The binder covers a mixed surface on its target, a rhodanese-like domain-containing protein from a Planctomycetota bacterium. A row of glutamates lies beside a largely nonpolar ridge of methionines and proline, with a lysine-bearing loop nearby.

Target sequence: MSYETILPEGASTRLTSGWVYLDVRTSEEYDEGHPPGAYNIPVAFMSPAGMEPNETFLSVVQRHFPSDTRFVVGCKAGGRSARACEIMEQGGYVCLANMDGGYHGRPDGTGGIAVPGWAACGLDQCVTPEPGRTWAELSD

Starting minibinder: DYEFERRRRELDAFMRRFIRENGYGWLPERDVRILAKAFVRSLRERGLLYASEEELREIARRLVEAYLESRGY

Computed backbone of the complex, before any changes:
């Protein structure tokens, strides 16, 4: 596998070095808080039938970002962002970093937090949709 | 759209009440907001903004279950 796993502080450093943050959570989650500048392309959608895969995920990423784009990929727990990294890797993206803990932290299964998220690390937060970076706009 | 905004507020209140009354009152406010927004979006996409109370409760239940499962709790 050609992607690495990093923590939010390491992700913050990369973002100041020109990496792009890709938030693969649902648009509802993105709207409640994300790293400043994050683009939202959900890898799955919340529905009454469960988390439904976004069948256009890779094609929307490819529409907006060349294959040499350096991405920090974030979700809440590693499952969605790891799956997103796997899909993007198959699509030819070679500079991928999966942010463990995501925005709100990875739970430890007992009601605690195993890995703190971006929001708990004292890093800047954006709590509104950013024009040009929302799922609605990117999927248009 | 005034009528959609009025209905959105009613559905938001419905979802918040559902969460409180069905054993999910421990959820932090941000999760309650995420769920309420997903509830309204799901209903709007399916043409169900004015569905029966029984149908609204079933959709609310399924959304909470989907969300909690995705969180890994």
């Amino acid at each position: 596998m050609s992607y690495e796993t990093i923590l939010p502080e390491g992700a913050s450093t990369r973002l100041t070095s020109g990496w792009v943050y890709l938030d693969v959570r649902t648009s509802e989650e993105y709207d409640e808080g994300h790293p400043p500048g994050a683009y939202n392309i959900p890898v799955a959608f919340m529905s009454p039938a469960g988390m439904e895969p976004n069948e256009t995920f890779l094609s929307v990423v490819q529409r907006h970002f060349p294959s040499d784009t350096r991405f920090v990929v974030g979700c809440k727990a590693g499952g969605r962002s790891a799956r997103a990294c796997e899909i993007m890797e198959q699509g030819g993206y070679v500079c991928l970093a999966n942010m463990d803990g995501g925005y709100h932290g990875r739970p430890d299964g007992t009601g605690g937090i195993a890995v703190p998220g971006w929001a708990a690390c004292g890093l800047d937060q954006c709590v509104t949709p950013e024009p040009g970076r929302t799922w609605a706009e990117l999927s248009d | 759209d005034y009528e959609f905004e009025r209905r959105r507020r009613e559905l938001d209140a419905f979802m918040r009440r559902f969460i409180r009354e069905n054993g999910y009152g421990w959820l932090p406010e941000r999760d309650v907001r995420i769920l309420a927004k997903a509830f309204v979006r799901s209903l709007r996409e399916r043409g169900l903004l004015y569905a029966s109370e029984e149908e609204l409760r079933e959709i609310a239940r399924r959304l909470v279950e989907a969300y909690l499962e995705s969180r890994g709790y």

The binder's second helix faces the target's Glu28, Glu29 and Glu32, while its third lies along the ridge from Met46 to Met51. All structures here are computer models, and every effect on binding is predicted from them rather than measured. Substitutions are always in the binder, and each variant is compared with the reference, the best design up to that point.

## Variant 1: position 68

Changing leucine 68 to glutamate leaves predicted binding essentially unchanged. Neither side chain at this third-helix position keeps steady contact with the target. Nearby, binder Tyr67 gains a hydrogen bond to target Lys76 as binder Arg71 loses its contact with that lysine. The starting design remains the reference.

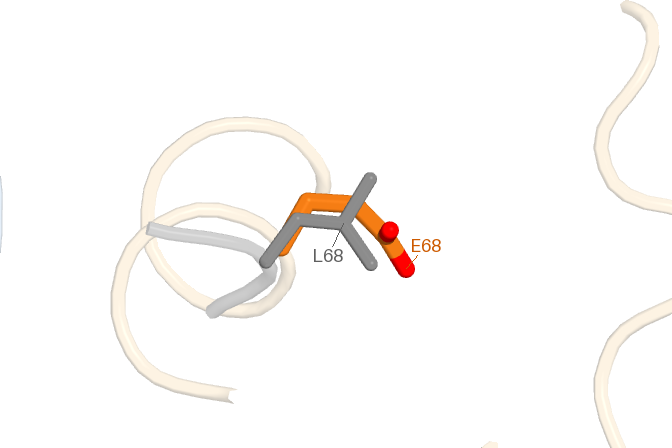
Leucine 68 to glutamate, with the old side chain gray and the new one orange; target residues, blue in these close-ups, are too distant to appear. Dashes in these pictures mark polar contacts in a single prediction; a bond that most other predictions lack is treated as absent in the text.

## Variant 2: positions 68, 71 and 73

Together, leucine 68 to glutamate, arginine 71 to lysine and tyrosine 73 to asparagine are expected to enhance affinity. The old Tyr73, at the binder's tail, has no steady partner. Asn73 rests against target Arg80 and forms backbone-to-backbone hydrogen bonds with Ala77, Gly79 and Arg80. Lys71 only grazes the target, easing the close approach of like charges between Arg71 and target Lys76.

Glu68 still makes no steady contact and did little alone, so the gain probably comes from the anchored tail, the reduced repulsion, or both. All three substitutions are carried into the new reference.

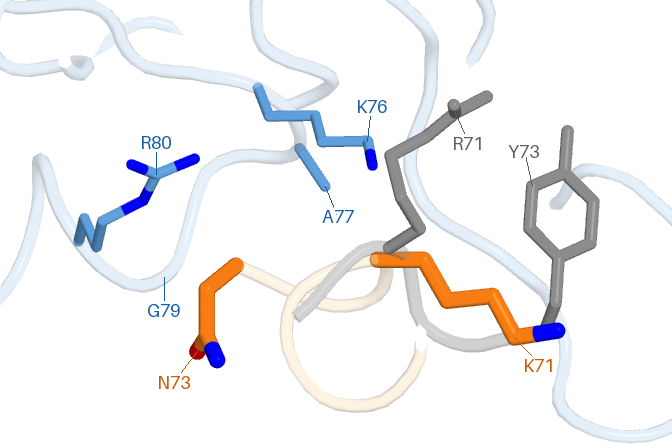
Tyrosine 73 to asparagine and arginine 71 to lysine near target Lys76, Ala77, Gly79 and Arg80, with the old binder overlaid on the new pose.

## Variant 3: positions 30, 42 and 71

Predicted binding stays about level with arginine 30 to lysine, serine 42 to histidine and lysine 71 to arginine. Lys30 keeps the contact with target Glu32 but loses His104. His42 touches target Pro48 as serine does, though binder Arg46 slips away from that proline. Arg71 now merely brushes the target, suggesting that lysine here is not essential. The reference is retained.

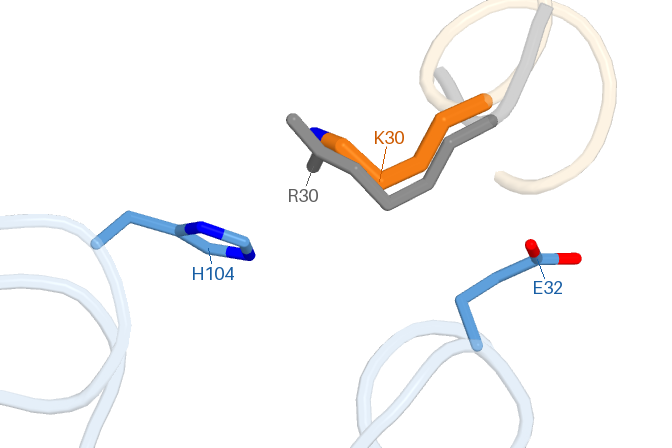
Arginine 30 to lysine, beside target Glu32 and His104.

## Variant 4: positions 59, 63 and 73

Combining isoleucine 59 to threonine, leucine 63 to glutamine and asparagine 73 to aspartate is expected to reduce affinity. Thr59 preserves the contact with target Pro48. Leu63, however, sits against target Met46, Ser47 and Pro48, which polar Gln63 hardly reaches. Asp73 keeps the backbone hydrogen bond to target Ala77 but not those to Gly79 and Arg80. Poorer coverage of the ridge is a plausible cause, though these substitutions are not separated here. None is kept.

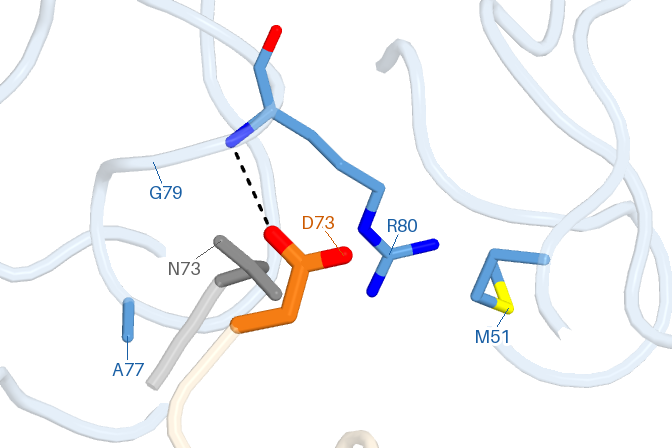
Asparagine 73 to aspartate, with target Met51, Ala77, Gly79 and Arg80.

## Variant 5: position 37

With lysine 37 to phenylalanine, predicted binding is reduced. Lys37, on the second helix, lies against target Glu28 and forms a salt bridge with Glu32. Phenylalanine keeps only the Glu28 contact. The lost bridge need not be the cause, since a bulky nonpolar ring may itself be a poor neighbor for carboxylates that favor water. Lysine stays.

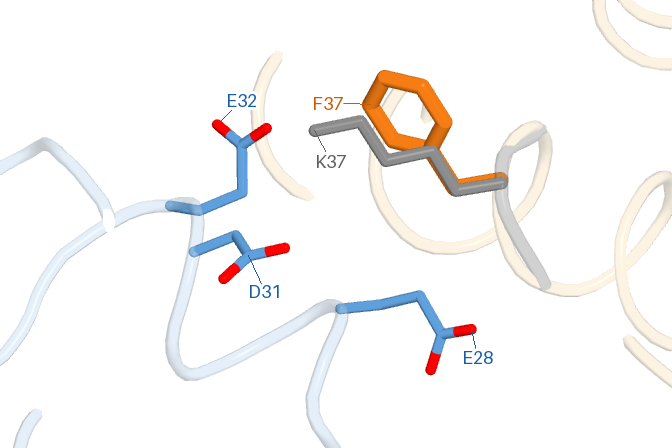
Lysine 37 to phenylalanine, near target Glu28, Asp31 and Glu32.

## Variant 6: position 63

Leucine 63 to serine lowers the predicted affinity. Where leucine spans target Met46, Ser47 and Pro48, the short, polar serine only skims Pro48. Binder Asn73 also loses its backbone hydrogen bond to target Arg80. This single substitution supports the inference from variant 4 that the ridge needs a substantial nonpolar partner, and Leu63 is retained.

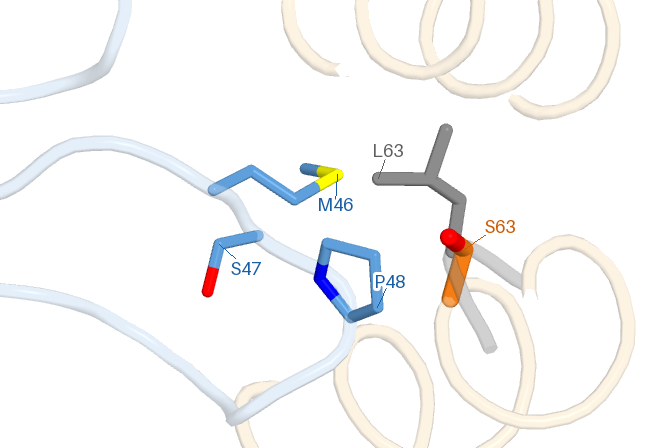
Leucine 63 to serine, facing target Met46, Ser47 and Pro48.

## Variant 7: positions 38, 41 and 63

Alanine 38 to serine, arginine 41 to lysine and leucine 63 to methionine jointly reduce predicted binding. Ser38 still meets target Met46 but loses alanine's contact with Glu28. Lys41 preserves the salt bridge to target Glu28 but drops the hydrogen bond to the Met46 backbone; arginine's broad guanidinium group can serve both partners more easily. Met63 keeps leucine's contacts. The losses point toward the second helix without singling out a substitution, and the reference stands.

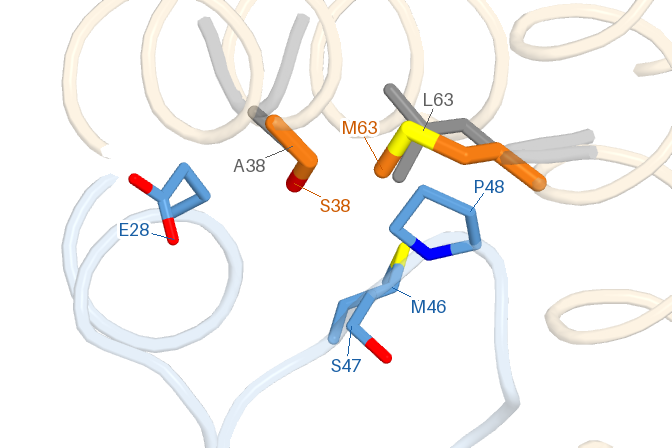
Leucine 63 to methionine and alanine 38 to serine, with target Glu28, Met46, Ser47 and Pro48.

## Variant 8: positions 30, 62 and 67

Arginine 30 to methionine, arginine 62 to glutamate and tyrosine 67 to arginine are together expected to reduce affinity sharply. Met30 still contacts target Glu32 and His104, and Glu62 still contacts Pro48. Arg67 stays against target Met46 and gains a salt bridge to Glu29, but brings its positive charge close to Lys76. Binder Ser70 also leaves target Met51, and Asn73 loses its backbone bond to Arg80.

Repulsion and the missing aromatic ring may unsettle this end of the binder, although the other substitutions could contribute. A new salt bridge does not guarantee a better interface, and the variant is set aside.

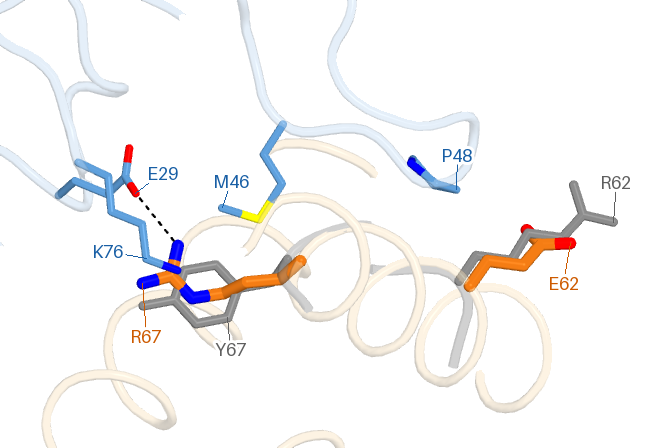
Tyrosine 67 to arginine and arginine 62 to glutamate, with target Glu29, Met46, Pro48 and Lys76.

## Variant 9: positions 14, 68 and 73

A large fall in predicted binding follows phenylalanine 14 to glutamate, glutamate 68 to methionine and asparagine 73 to tyrosine. Positions 14 and 68 have no steady target contact before or after. Tyr73 gives up all of asparagine's interactions with target Ala77, Gly79 and Arg80. The released tail is the visible loss, but a charge replacing phenylalanine in the first helix might also disturb the binder's fold. The reference does not change.

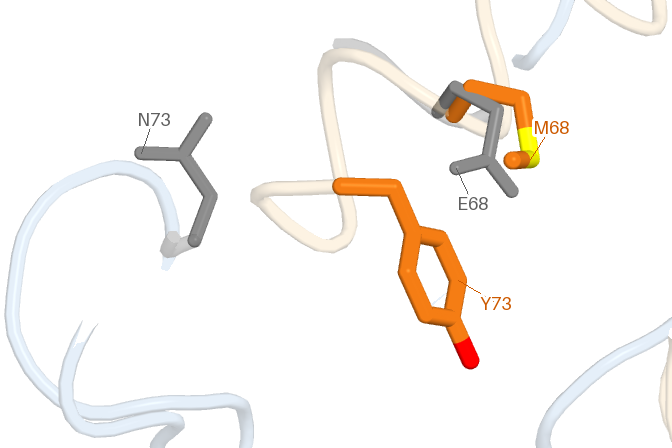
Asparagine 73 to tyrosine and glutamate 68 to methionine, with the old binder overlaid on the new pose and no target residue near enough to draw.

## Variant 10: position 42

Serine 42 to asparagine improves predicted binding. Both residues touch target Pro48 from the second helix, but asparagine adds a hydrogen bond to the backbone of Met46. Its longer amide side chain probably reaches a polar group that serine cannot, showing how even a nonpolar ridge offers backbone partners. Asn42 joins the reference.

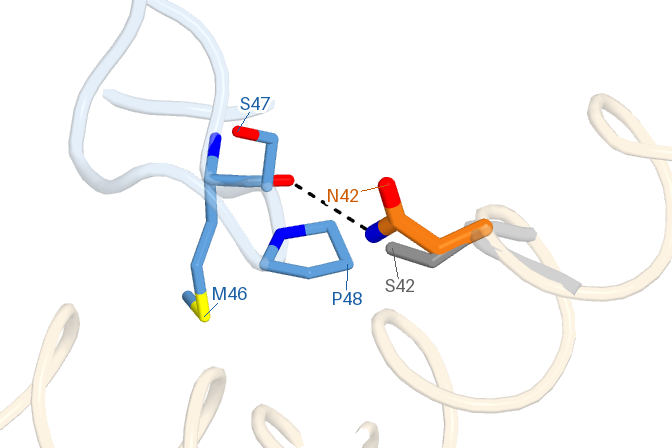
Serine 42 to asparagine, next to target Met46, Ser47 and Pro48.

## Variant 11: position 33

Arginine 33 to lysine makes little difference to predicted binding. Both long, positive side chains lie against target Glu32 and form a salt bridge with it, so they appear interchangeable here. The reference keeps arginine.

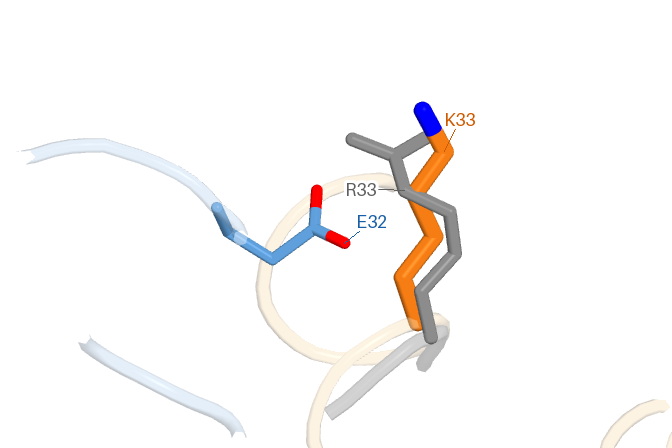
Arginine 33 to lysine, opposite target Glu32.

## Variant 12: position 34

Isoleucine 34 to tyrosine is expected to reduce affinity greatly. Isoleucine nestles among target Glu28, Glu29 and Glu32. Tyrosine keeps the first two and reaches Met46, but loses Glu32. Binder Arg30 also parts from Glu32, and Ala38 from Glu28 and Met46. These wider losses suggest that the ring is too large and pushes the second helix out of place. Ile34 stays.

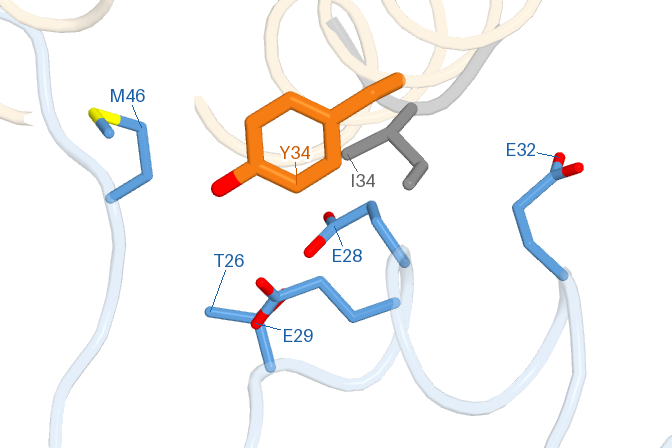
Isoleucine 34 to tyrosine, among target Thr26, Glu28, Glu29, Glu32 and Met46.

## Variant 13: position 33

Predicted binding is about the same after arginine 33 to asparagine. A hydrogen bond to target Glu32 replaces the salt bridge, while binder Arg30 loses its contact with that glutamate. A neutral polar partner seems sufficient here, but offers no reason to update the reference.

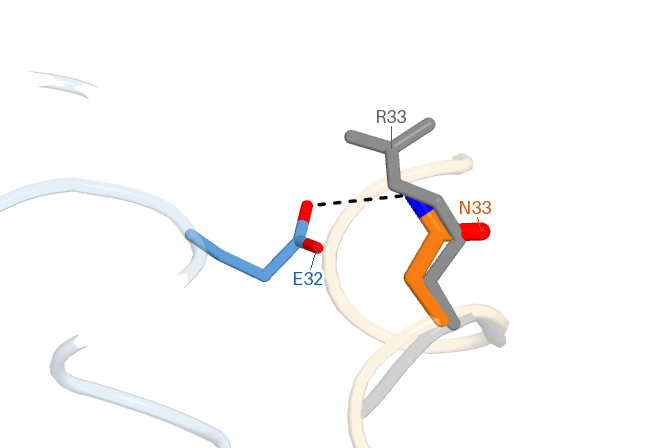
Arginine 33 to asparagine, beside target Glu32.

## Variant 14: positions 42, 71 and 73

With asparagine 42 to aspartate, lysine 71 to arginine and asparagine 73 to tyrosine, predicted binding is much reduced. The modelled placement of the binder is unreliable, so its contacts cannot explain the result. In the reference, Asn42 donates a hydrogen bond to the target's Met46 backbone, which a charged aspartate side chain could not do, and Asn73 holds the target backbone from Ala77 to Arg80. Losing either is a possible cause. None of these substitutions is carried forward.

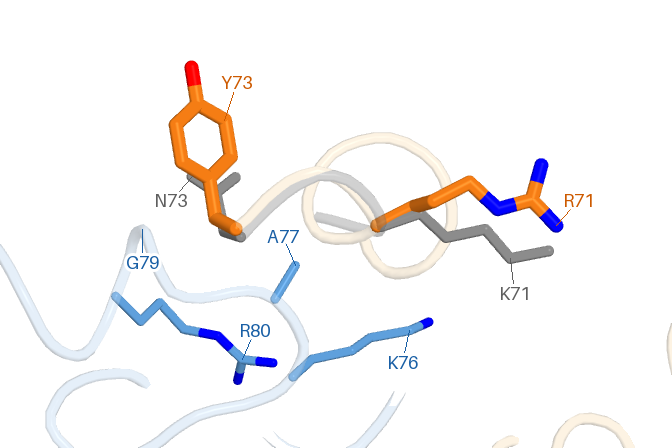
Asparagine 73 to tyrosine and lysine 71 to arginine, with target Lys76, Ala77, Gly79 and Arg80.

## Variant 15: position 73

On its own, asparagine 73 to aspartate leaves predicted binding nearly unchanged. Aspartate preserves the backbone hydrogen bonds to target Ala77, Gly78, Gly79 and Arg80, and adds close contact with Arg80. Either small polar residue apparently lets the tail settle, which makes positions 59 and 63 likelier sources of the decline in variant 4. Asn73 remains.

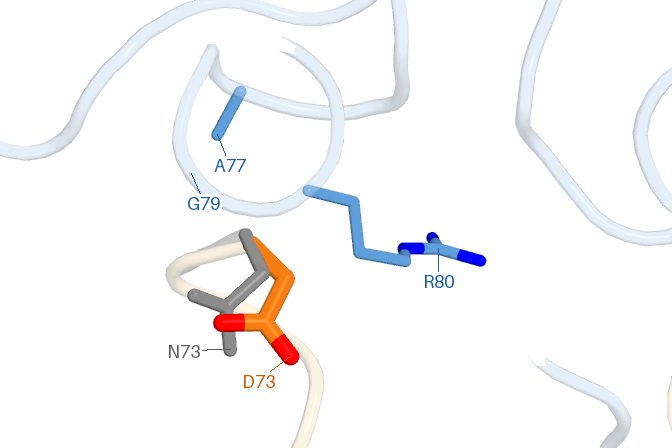
Asparagine 73 to aspartate, against target Ala77, Gly79 and Arg80.

## Variant 16: position 37

Lysine 37 to serine has no clear effect on predicted binding. Serine keeps the contact with target Glu28 and loses the salt bridge to Glu32, just as phenylalanine did. The bridge therefore looks dispensable, and the penalty in variant 5 more likely reflects the ring's bulk or nonpolar character. The reference keeps lysine.

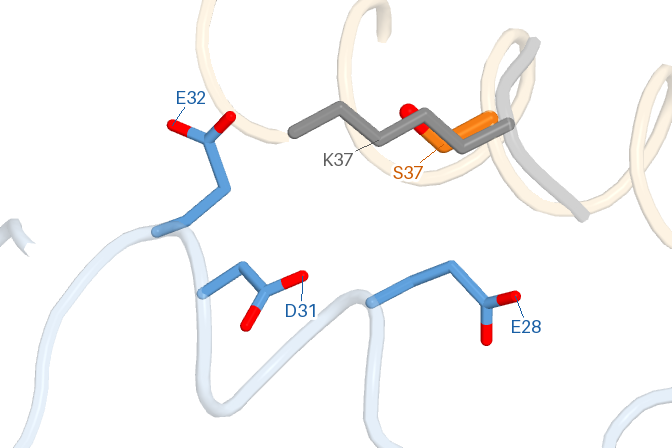
Lysine 37 to serine, near target Glu28, Asp31 and Glu32.

## What the target wants from a binder

The best design is variant 10, with Asn42, Glu68, Lys71 and Asn73. Its interface is modelled with confidence, and its predicted binding is far better than that of the starting design.

Final sequence: DYEFERRRRELDAFMRRFIRENGYGWLPERDVRILAKAFVRNLRERGLLYASEEELREIARRLVEAYEESKGN

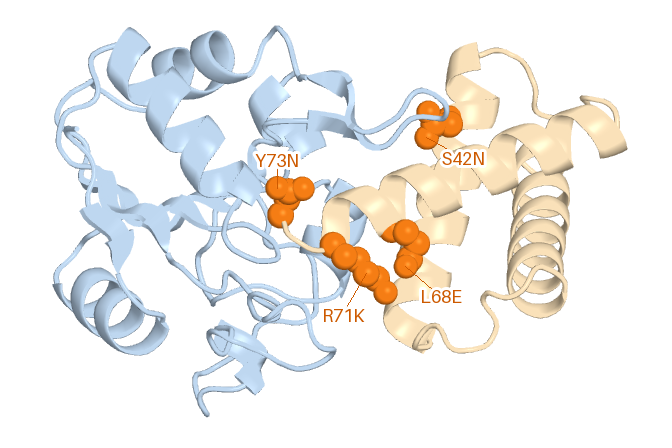
The final complex, with the target pale blue, the binder pale orange and side chains that differ from the start as orange spheres.

The predictions favor a compact nonpolar residue such as isoleucine at binder position 34, among the target's glutamates, and leucine at 63, against the Met46 to Pro48 ridge. They also favor engaging the target's backbone, through asparagine at 42 and through asparagine or aspartate at 73, whose main chain meets Ala77 to Arg80. Ala38, Arg41 and Tyr67 look worth preserving, though each was changed only alongside other substitutions.

The individual salt bridges to target Glu32 matter less in the models, with neutral polar residues tolerated at 33 or 37. The predictions argue against aromatic rings at 34 and 37 and a small polar residue at 63, and, less directly, against tyrosine at 73 and a positive charge at 67, close to target Lys76.